Reading the interface between a minibinder and a metal-sensitive regulator

The target is a metal-sensitive transcriptional regulator from Actinomycetes, or possibly one domain of it: MVGDGSVSNRLRRAAGQLGGVLAMYEAGRRPAEILDQIAAVRGALDAVALAILDEHAATCDRQALDEETRRAVTDLTSTVRRYVHAR

The starting binder has 93 residues: EEEEEEEEERRISLRRNVLYLFGAAFIYALDPDSFEEAVEIGKKIDEAIENAKSPEEAASALLKLLRGVKNPKPERRKVANELIERLRAFLAA

Co-folded model of the target and the binder:
């Protein structure tokens, strides 16, 4: 089973957060406050991207015929996750 | 005979799915400067995988494509190179 409303709900939440950032900007809020909220939106979107990649990886893992393929999929997702956490 | 053909089709399908996963991960890590650039790279990835006549041809075409994507920032280059190396290792298995 792949996909449900979880990715969609997370995207909807991130869109609401971005809308709030726009309102803060139009209200003339301090730049530091706006940048903090932008960072929060970016983090939410990274979590969604990782969830989408994990869903695809799960499909590949279920189809895997050997351990080398499963390791390649695991290594791939670990690599991307490390990149997201370091940036 | 029938089981061997079904197993080969599953192997081909799995290999293509793993290649699509590498492509998606690469685009995300590359973090293209624009939506249009990301879409163009994605179209090339899809074309490389779907137009190939064999899993080996698809893998080779994808590897060549990813190595040819130019000028990532240093931090993106490191991750992009790691993904390319893992793709090569997967294909050698």
């Amino acid at each position: 089973m792949v996909g449900d409303g979880s990715v969609s709900n997370r995207l909807r939440r991130a869109a609401g957060q971005l809308g709030g950032v726009l309102a803060m900007y139009e209200a003339g809020r301090r730049p530091a406050e706006i940048l903090d909220q932008i960072a929060a939106v970016r983090g939410a979107l990274d979590a969604v991207a990782l969830a989408i990649l994990d869903e695809h990886a799960a499909t590949c893992d279920r189809q895997a015929l050997d351990e080398e393929t499963r390791r390649a999929v695991t290594d791939l997702t670990s690599t991307v996750r490390r990149y997201v956490h370091a940036r | 005979e029938e089981e061997e053909e079904e197993e080969e089709e599953r192997r081909i399908s799995l290999r293509r799915n793993v290649l699509y996963l590498f492509g998606a991960a690469f685009i995300y890590a590359l973090d293209p400067d624009s939506f249009e650039e990301a879409v163009e790279i994605g179209k090339k990835i899809d074309e490389a995988i779907e137009n190939a006549k064999s899993p080996e041809e698809a893998a080779s075409a994808l590897l060549k494509l990813l190595r040819g994507v130019k000028n990532p920032k240093p931090e993106r280059r490191k991750v992009a190179n790691e993904l390319i190396e893992r793709l090569r290792a997967f294909l050698a298995a």

The target site is mostly helical, with nonpolar residues such as A49, V73, L76 and V80 among polar ones such as D46, Q63 and D75. The binder meets it with helices 1 and 4. All structures and outcomes are computed rather than measured, each effect coming from a comparison of predicted interfaces. Edits carry forward only when they improve on the running best.

What do L21I, A25Y and E75A do to the starting design? The variant ranks worse. In helix 1, binder L21 originally lies against target H56, A57, C60, V73 and L76, and binder A25 meets target L76. Binder E75 only grazes target Y83. Altered branching and a large ring may crowd this patch, but the variant cannot be placed reliably.

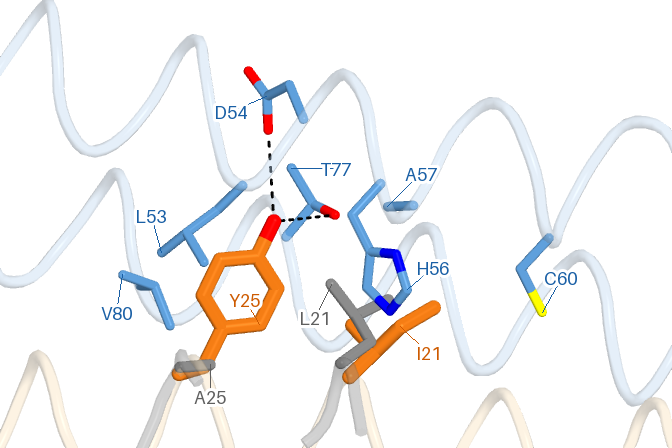
L21I and A25Y near target L53, H56 and C60, with old side chains gray, new ones orange and target residues blue. These views use one predicted model apiece and draw its polar contacts as dashes; the text counts only contacts that most of the models share.

How does F22L fare alone? It comes out behind in the prediction, with an uncertain binding position. The binder's helix 1 ring rests on target L76, and leucine, though also hydrophobic, probably covers that surface less well.

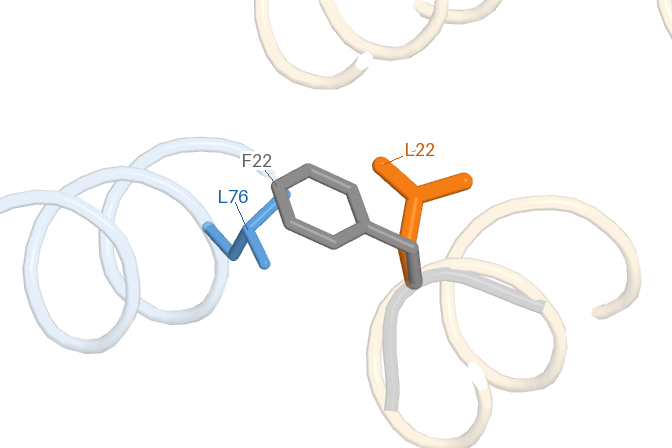
F22L beside target L76.

What follows from N17Y, L21K and Y28F? The calculation disfavors them and settles on no clear arrangement. Binder N17 originally hydrogen bonds to target H56 and Q63, and binder Y28 to target D46 and R87. Phenylalanine lacks tyrosine's hydroxyl, and lysine brings charge to a largely nonpolar patch, so either could contribute.

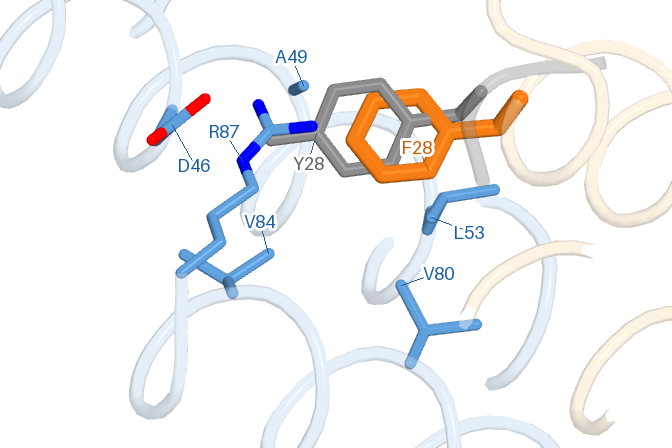
Y28F, overlaid on the earlier pose, near target D46, V84 and R87.

How do N17D, L21Y and A93Q compare with the start? Predicted affinity is lower. Aspartate cannot donate hydrogen bonds as asparagine does, tyrosine may be too bulky for the leucine's place, and glutamine enlarges the binder's last residue beside target E68. Without a dependable structure, these remain possible causes.

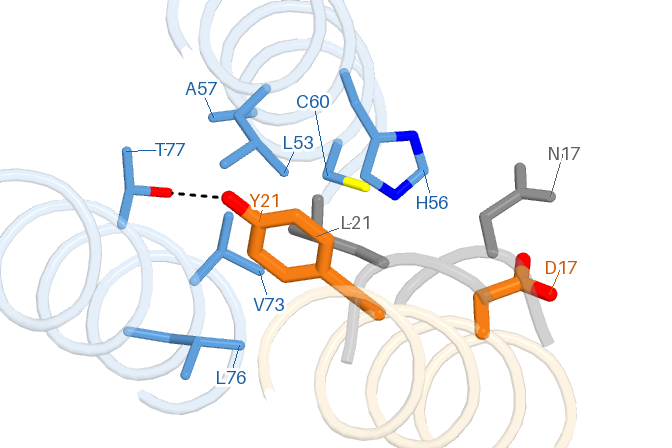
L21Y and N17D near target H56, C60 and L76.

What about A25R, Y28F and L83F? This design is less likely to bind, by the model, and its placement is unclear. Binder A25 and L83 both start against target L76, so enlarging them may overfill that area, while binder position 28 again loses its hydroxyl.

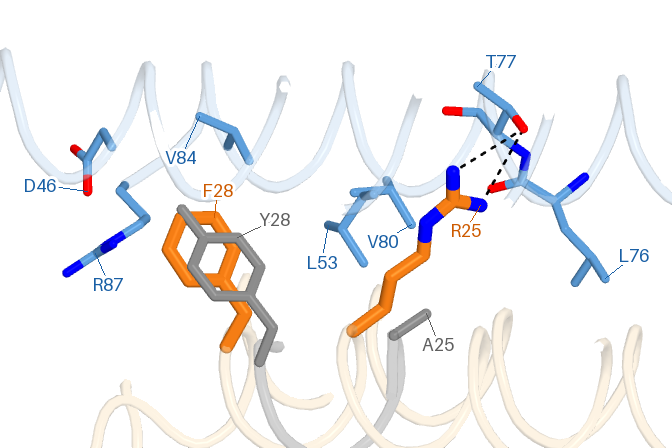
Y28F and A25R near target D46, L53 and L76.

What happens with V79L in helix 4? It ranks better and becomes the running best. Valine touches only target Y83, whereas leucine also reaches target T79 and V80. Binder A25 gains target L53, and a backbone hydrogen bond links binder E75 with target Y83. The longer nonpolar reach apparently outweighs losses elsewhere, including binder Y28's hydrogen bond to target R87.

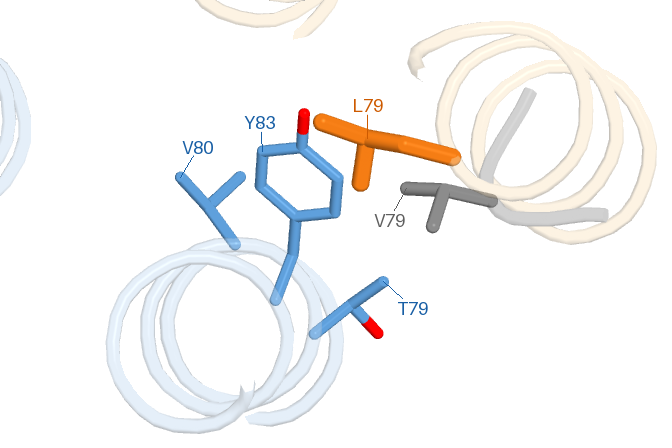
V79L with target T79, V80 and Y83.

Where do L21Y, R86H and A93E leave the design? It falls far behind in the prediction, with no trustworthy placement. Binder R86 in the running best forms a salt bridge with target D75 and a hydrogen bond with target T79, which histidine may not reach. The new glutamate could repel target E68, and tyrosine again adds bulk at binder position 21.

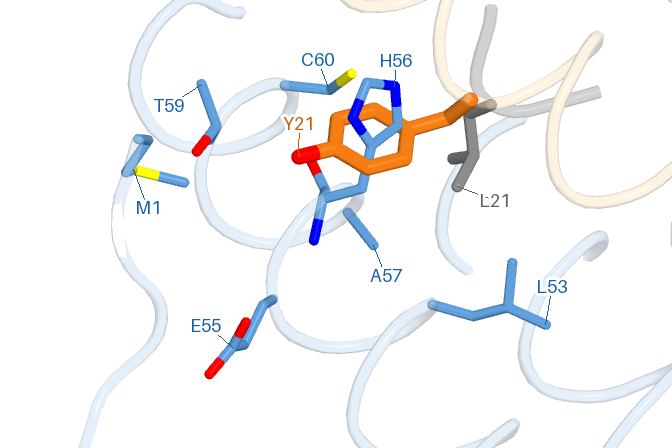
L21Y, overlaid on the earlier pose, near target H56, A57 and C60.

What is the effect of L14A, A58G and R86I? Predicted affinity is higher, and all three carry forward. Binder A14 keeps only target Q63 of the leucine's contacts, and binder position 58, in helix 3, has no steady partner before or after. Binder I86 still touches target D75, giving up arginine's polar bonds but also its like charge near target R82. Meanwhile binder R15 gains a salt bridge to target D66 and a hydrogen bond to target T69. Less repulsion and these new bonds may explain the gain, though no edit is isolated.

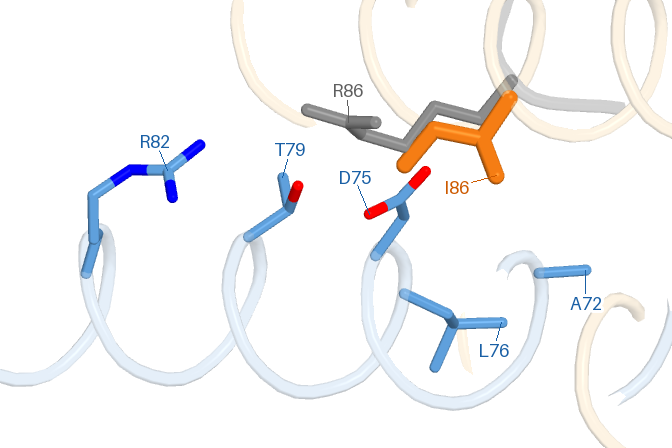
R86I near target D75, T79 and R82.

How does the model respond to L79K? The variant ranks far worse. Lysine keeps target Y83 but loses target T79 and V80, and binder A25 and Y28 lose some packing too. Length alone seems insufficient at a position that suits leucine's branched, nonpolar end.

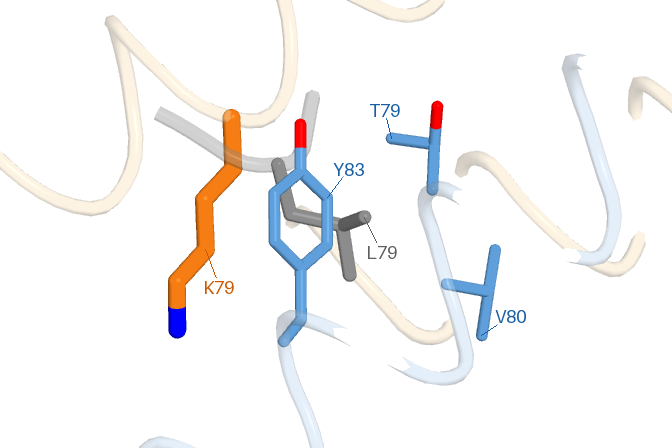
L79K with target T79, V80 and Y83.

What comes of N17Q, F22Y and Y28F? The calculation strongly disfavors this round. Binder Q17 loses the hydrogen bond to target Q63, and binder Y22 loses target A72. Binder F28 retains much of its packing but cannot hydrogen bond to target D46. A new salt bridge from binder R76 to target D46 apparently fails to compensate.

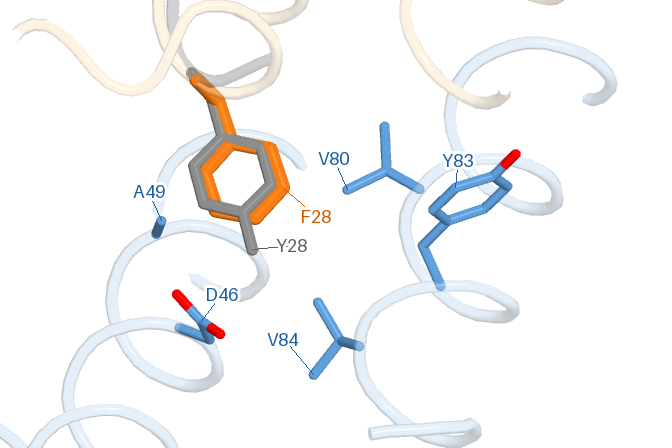
Y28F near target D46, A49 and V80.

How do A14Y, L79V and E82R perform? Predicted affinity is much lower. Binder Y14 spreads over the target's Q63 to T69 stretch and hydrogen bonds to target D66. However, valine gives up target T79 and V80, and the new arginine faces target R82 with a like charge in place of a salt bridge. Those costs may outweigh the added contacts.

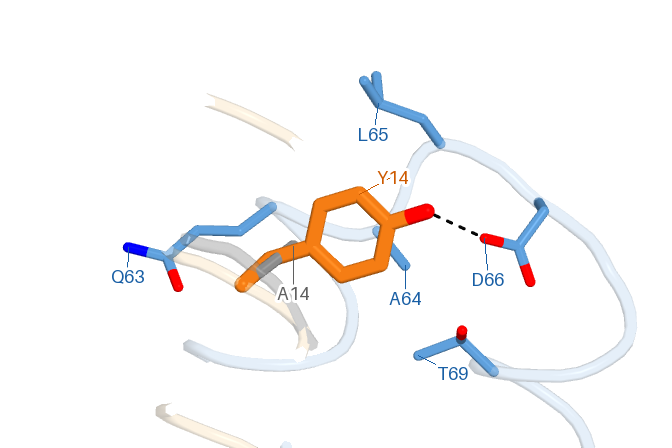
A14Y near target Q63, L65 and D66.

What do N17A, L21N and Y28R bring? They rank far worse, leaving no reliable complex. Alanine cannot make the side-chain hydrogen bond to target Q63. Asparagine and arginine put polar groups where the binder covers target V73, L76, V80 and V84, which is probably costly.

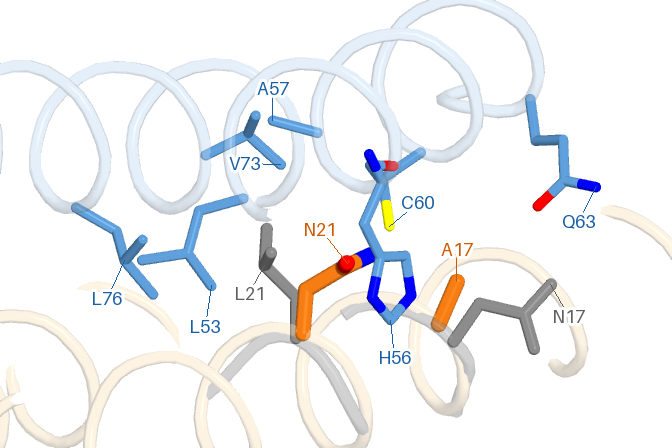
L21N and N17A, overlaid on the earlier pose, near target H56, Q63 and L76.

Where does a round of L21V, L83Q and A93P land? It comes out behind in the prediction. The shorter binder V21 keeps target H56 and L76 but loses target A57, C60 and V73, and binder P93 leaves target E68. Binder Q83 adds a hydrogen bond to target T79, seemingly too little to offset the lost packing.

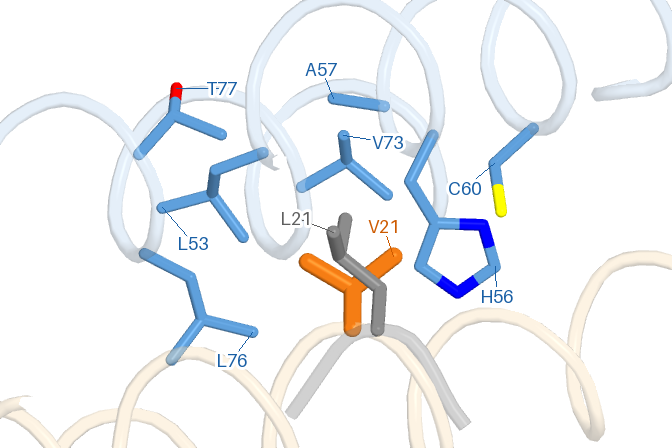
L21V near target H56, C60, V73 and L76.

What results from R15D, L21P and E75A? The design is much less likely to bind, by the model, and its position is unresolved. Aspartate reverses the binder charge that pairs with target D66, while proline probably distorts helix 1. Binder E75 has only a glancing contact with target Y83 to lose.

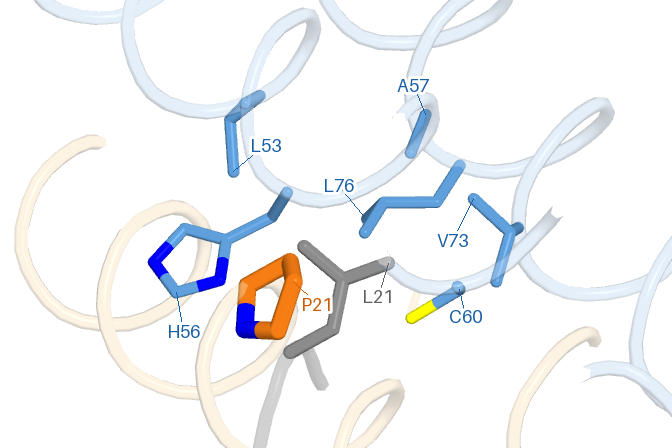
L21P near target H56, A57 and L76.

How do R10F, R76W and I86Y fare? They rank far worse. Binder F10 gains target Q63 and L65, and binder Y86 gains target L76 and a hydrogen bond to target T79. Yet binder W76 loses the hydrogen bond to target Y83, and binder R15 loses its links to target D66 and T69. The added aromatic packing may not repay these polar losses.

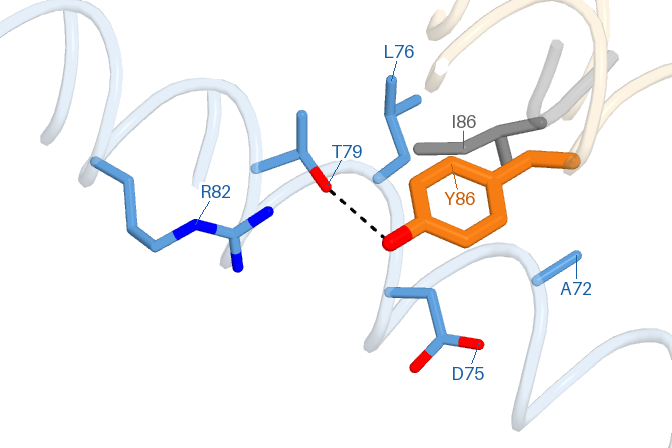
I86Y near target D75, L76 and T79.

What does Y28L do by itself? Predicted affinity is far lower. The binder's tyrosine touches target A49, V80, Y83 and V84 and hydrogen bonds to target D46, while leucine retains only target A49. This isolates binder position 28 as important, probably for both its broad ring and its hydroxyl.

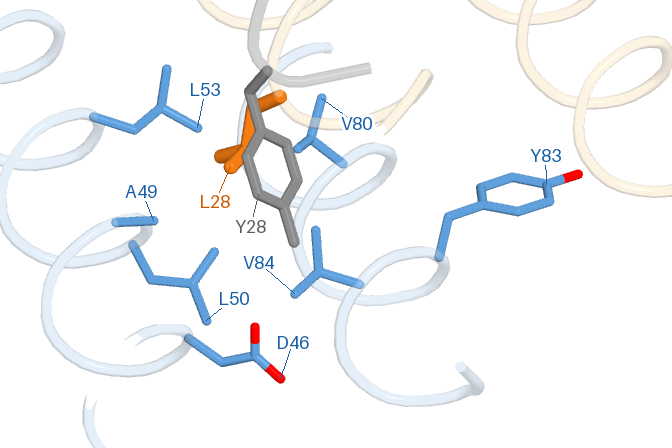
Y28L near target D46, A49, Y83 and V84.

What about A14M, F22T and L83D? They are heavily disfavored by the calculation, which gives no dependable geometry. Threonine is probably too small to replace the ring on target A72 and L76, and aspartate would bring charge near target L76 and V80. Methionine's part, near target Q63, cannot be separated out.

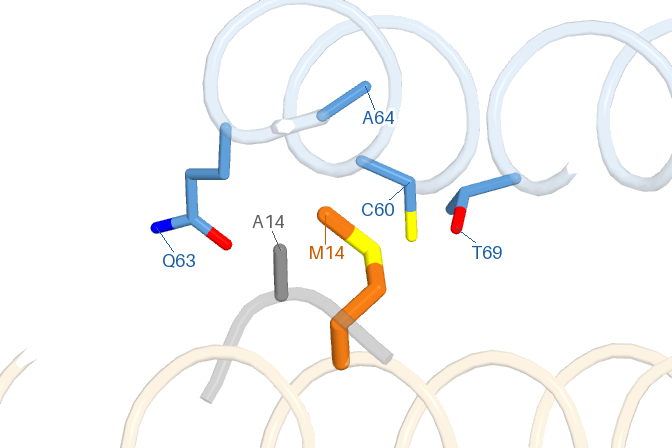
A14M near target C60, Q63, A64 and T69.

How does the design change with E9K, L66F and E82Q? It comes out ahead in the prediction and becomes the running best. Binder Q82 still touches target T79 but loses the salt bridge to target R82. Binder positions 9 and 66, in helices 1 and 3, have no steady target contact before or after. The contacts do not explain this gain.

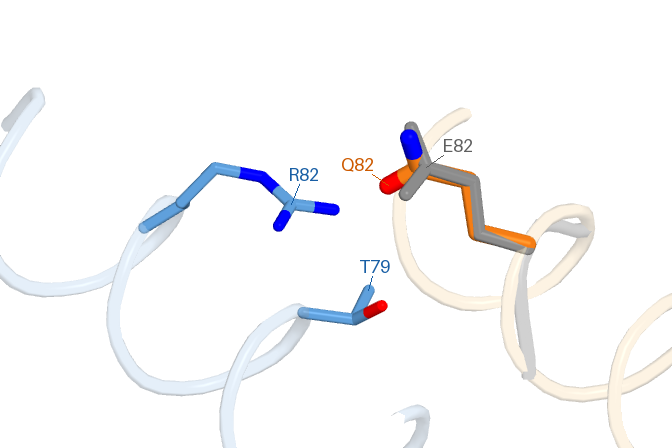
E82Q with target T79 and R82.

What follows from Y28L, V69A and F90L? The variant ranks far worse. Binder L28 again keeps only target A49, binder L90 loses target T69, and binder loop position 69 stays off the interface. Given its earlier result alone, Y28L probably accounts for much of the drop.

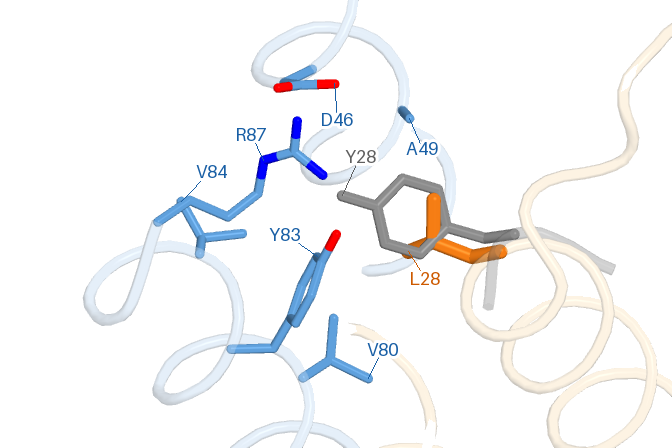
Y28L near target D46, A49 and V80.

The overall best carries E9K, L14A, A58G, L66F, V79L, E82Q and R86I, and ranks far better than the start in the prediction: EEEEEEEEKRRISARRNVLYLFGAAFIYALDPDSFEEAVEIGKKIDEAIENAKSPEEGASALLKLFRGVKNPKPERRKLANQLIEILRAFLAA

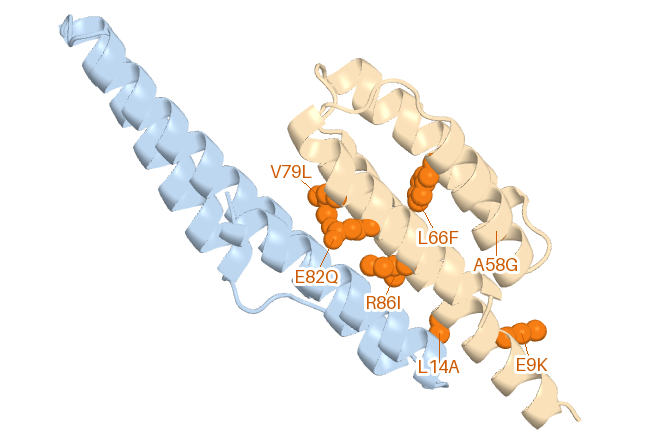
The whole final complex, with the target pale blue, the binder pale orange and side chains that differ from the start as orange spheres.

For this target, the predictions favor a closely fitted hydrophobic face with well-placed polar bonds. Single edits give the clearest evidence: on the binder, they favor tyrosine at 28 reaching target D46 and V84, leucine at 79 spanning target T79, V80 and Y83, and phenylalanine at 22 over target L76. Binder L21 also appears central, since every variant replacing it ranks worse, although always alongside other edits.

Around that face, the favored design has binder R15 paired with target D66, binder N17 bonded to target Q63, binder R76 against target Y83 and binder F90 on target T69 and A72. A small residue at binder position 14 and uncharged ones at 82 and 86 have support only in combination. The predictions argue against putting charge into the hydrophobic face, shrinking its aromatic side chains, or adding bulk merely to touch more of the target.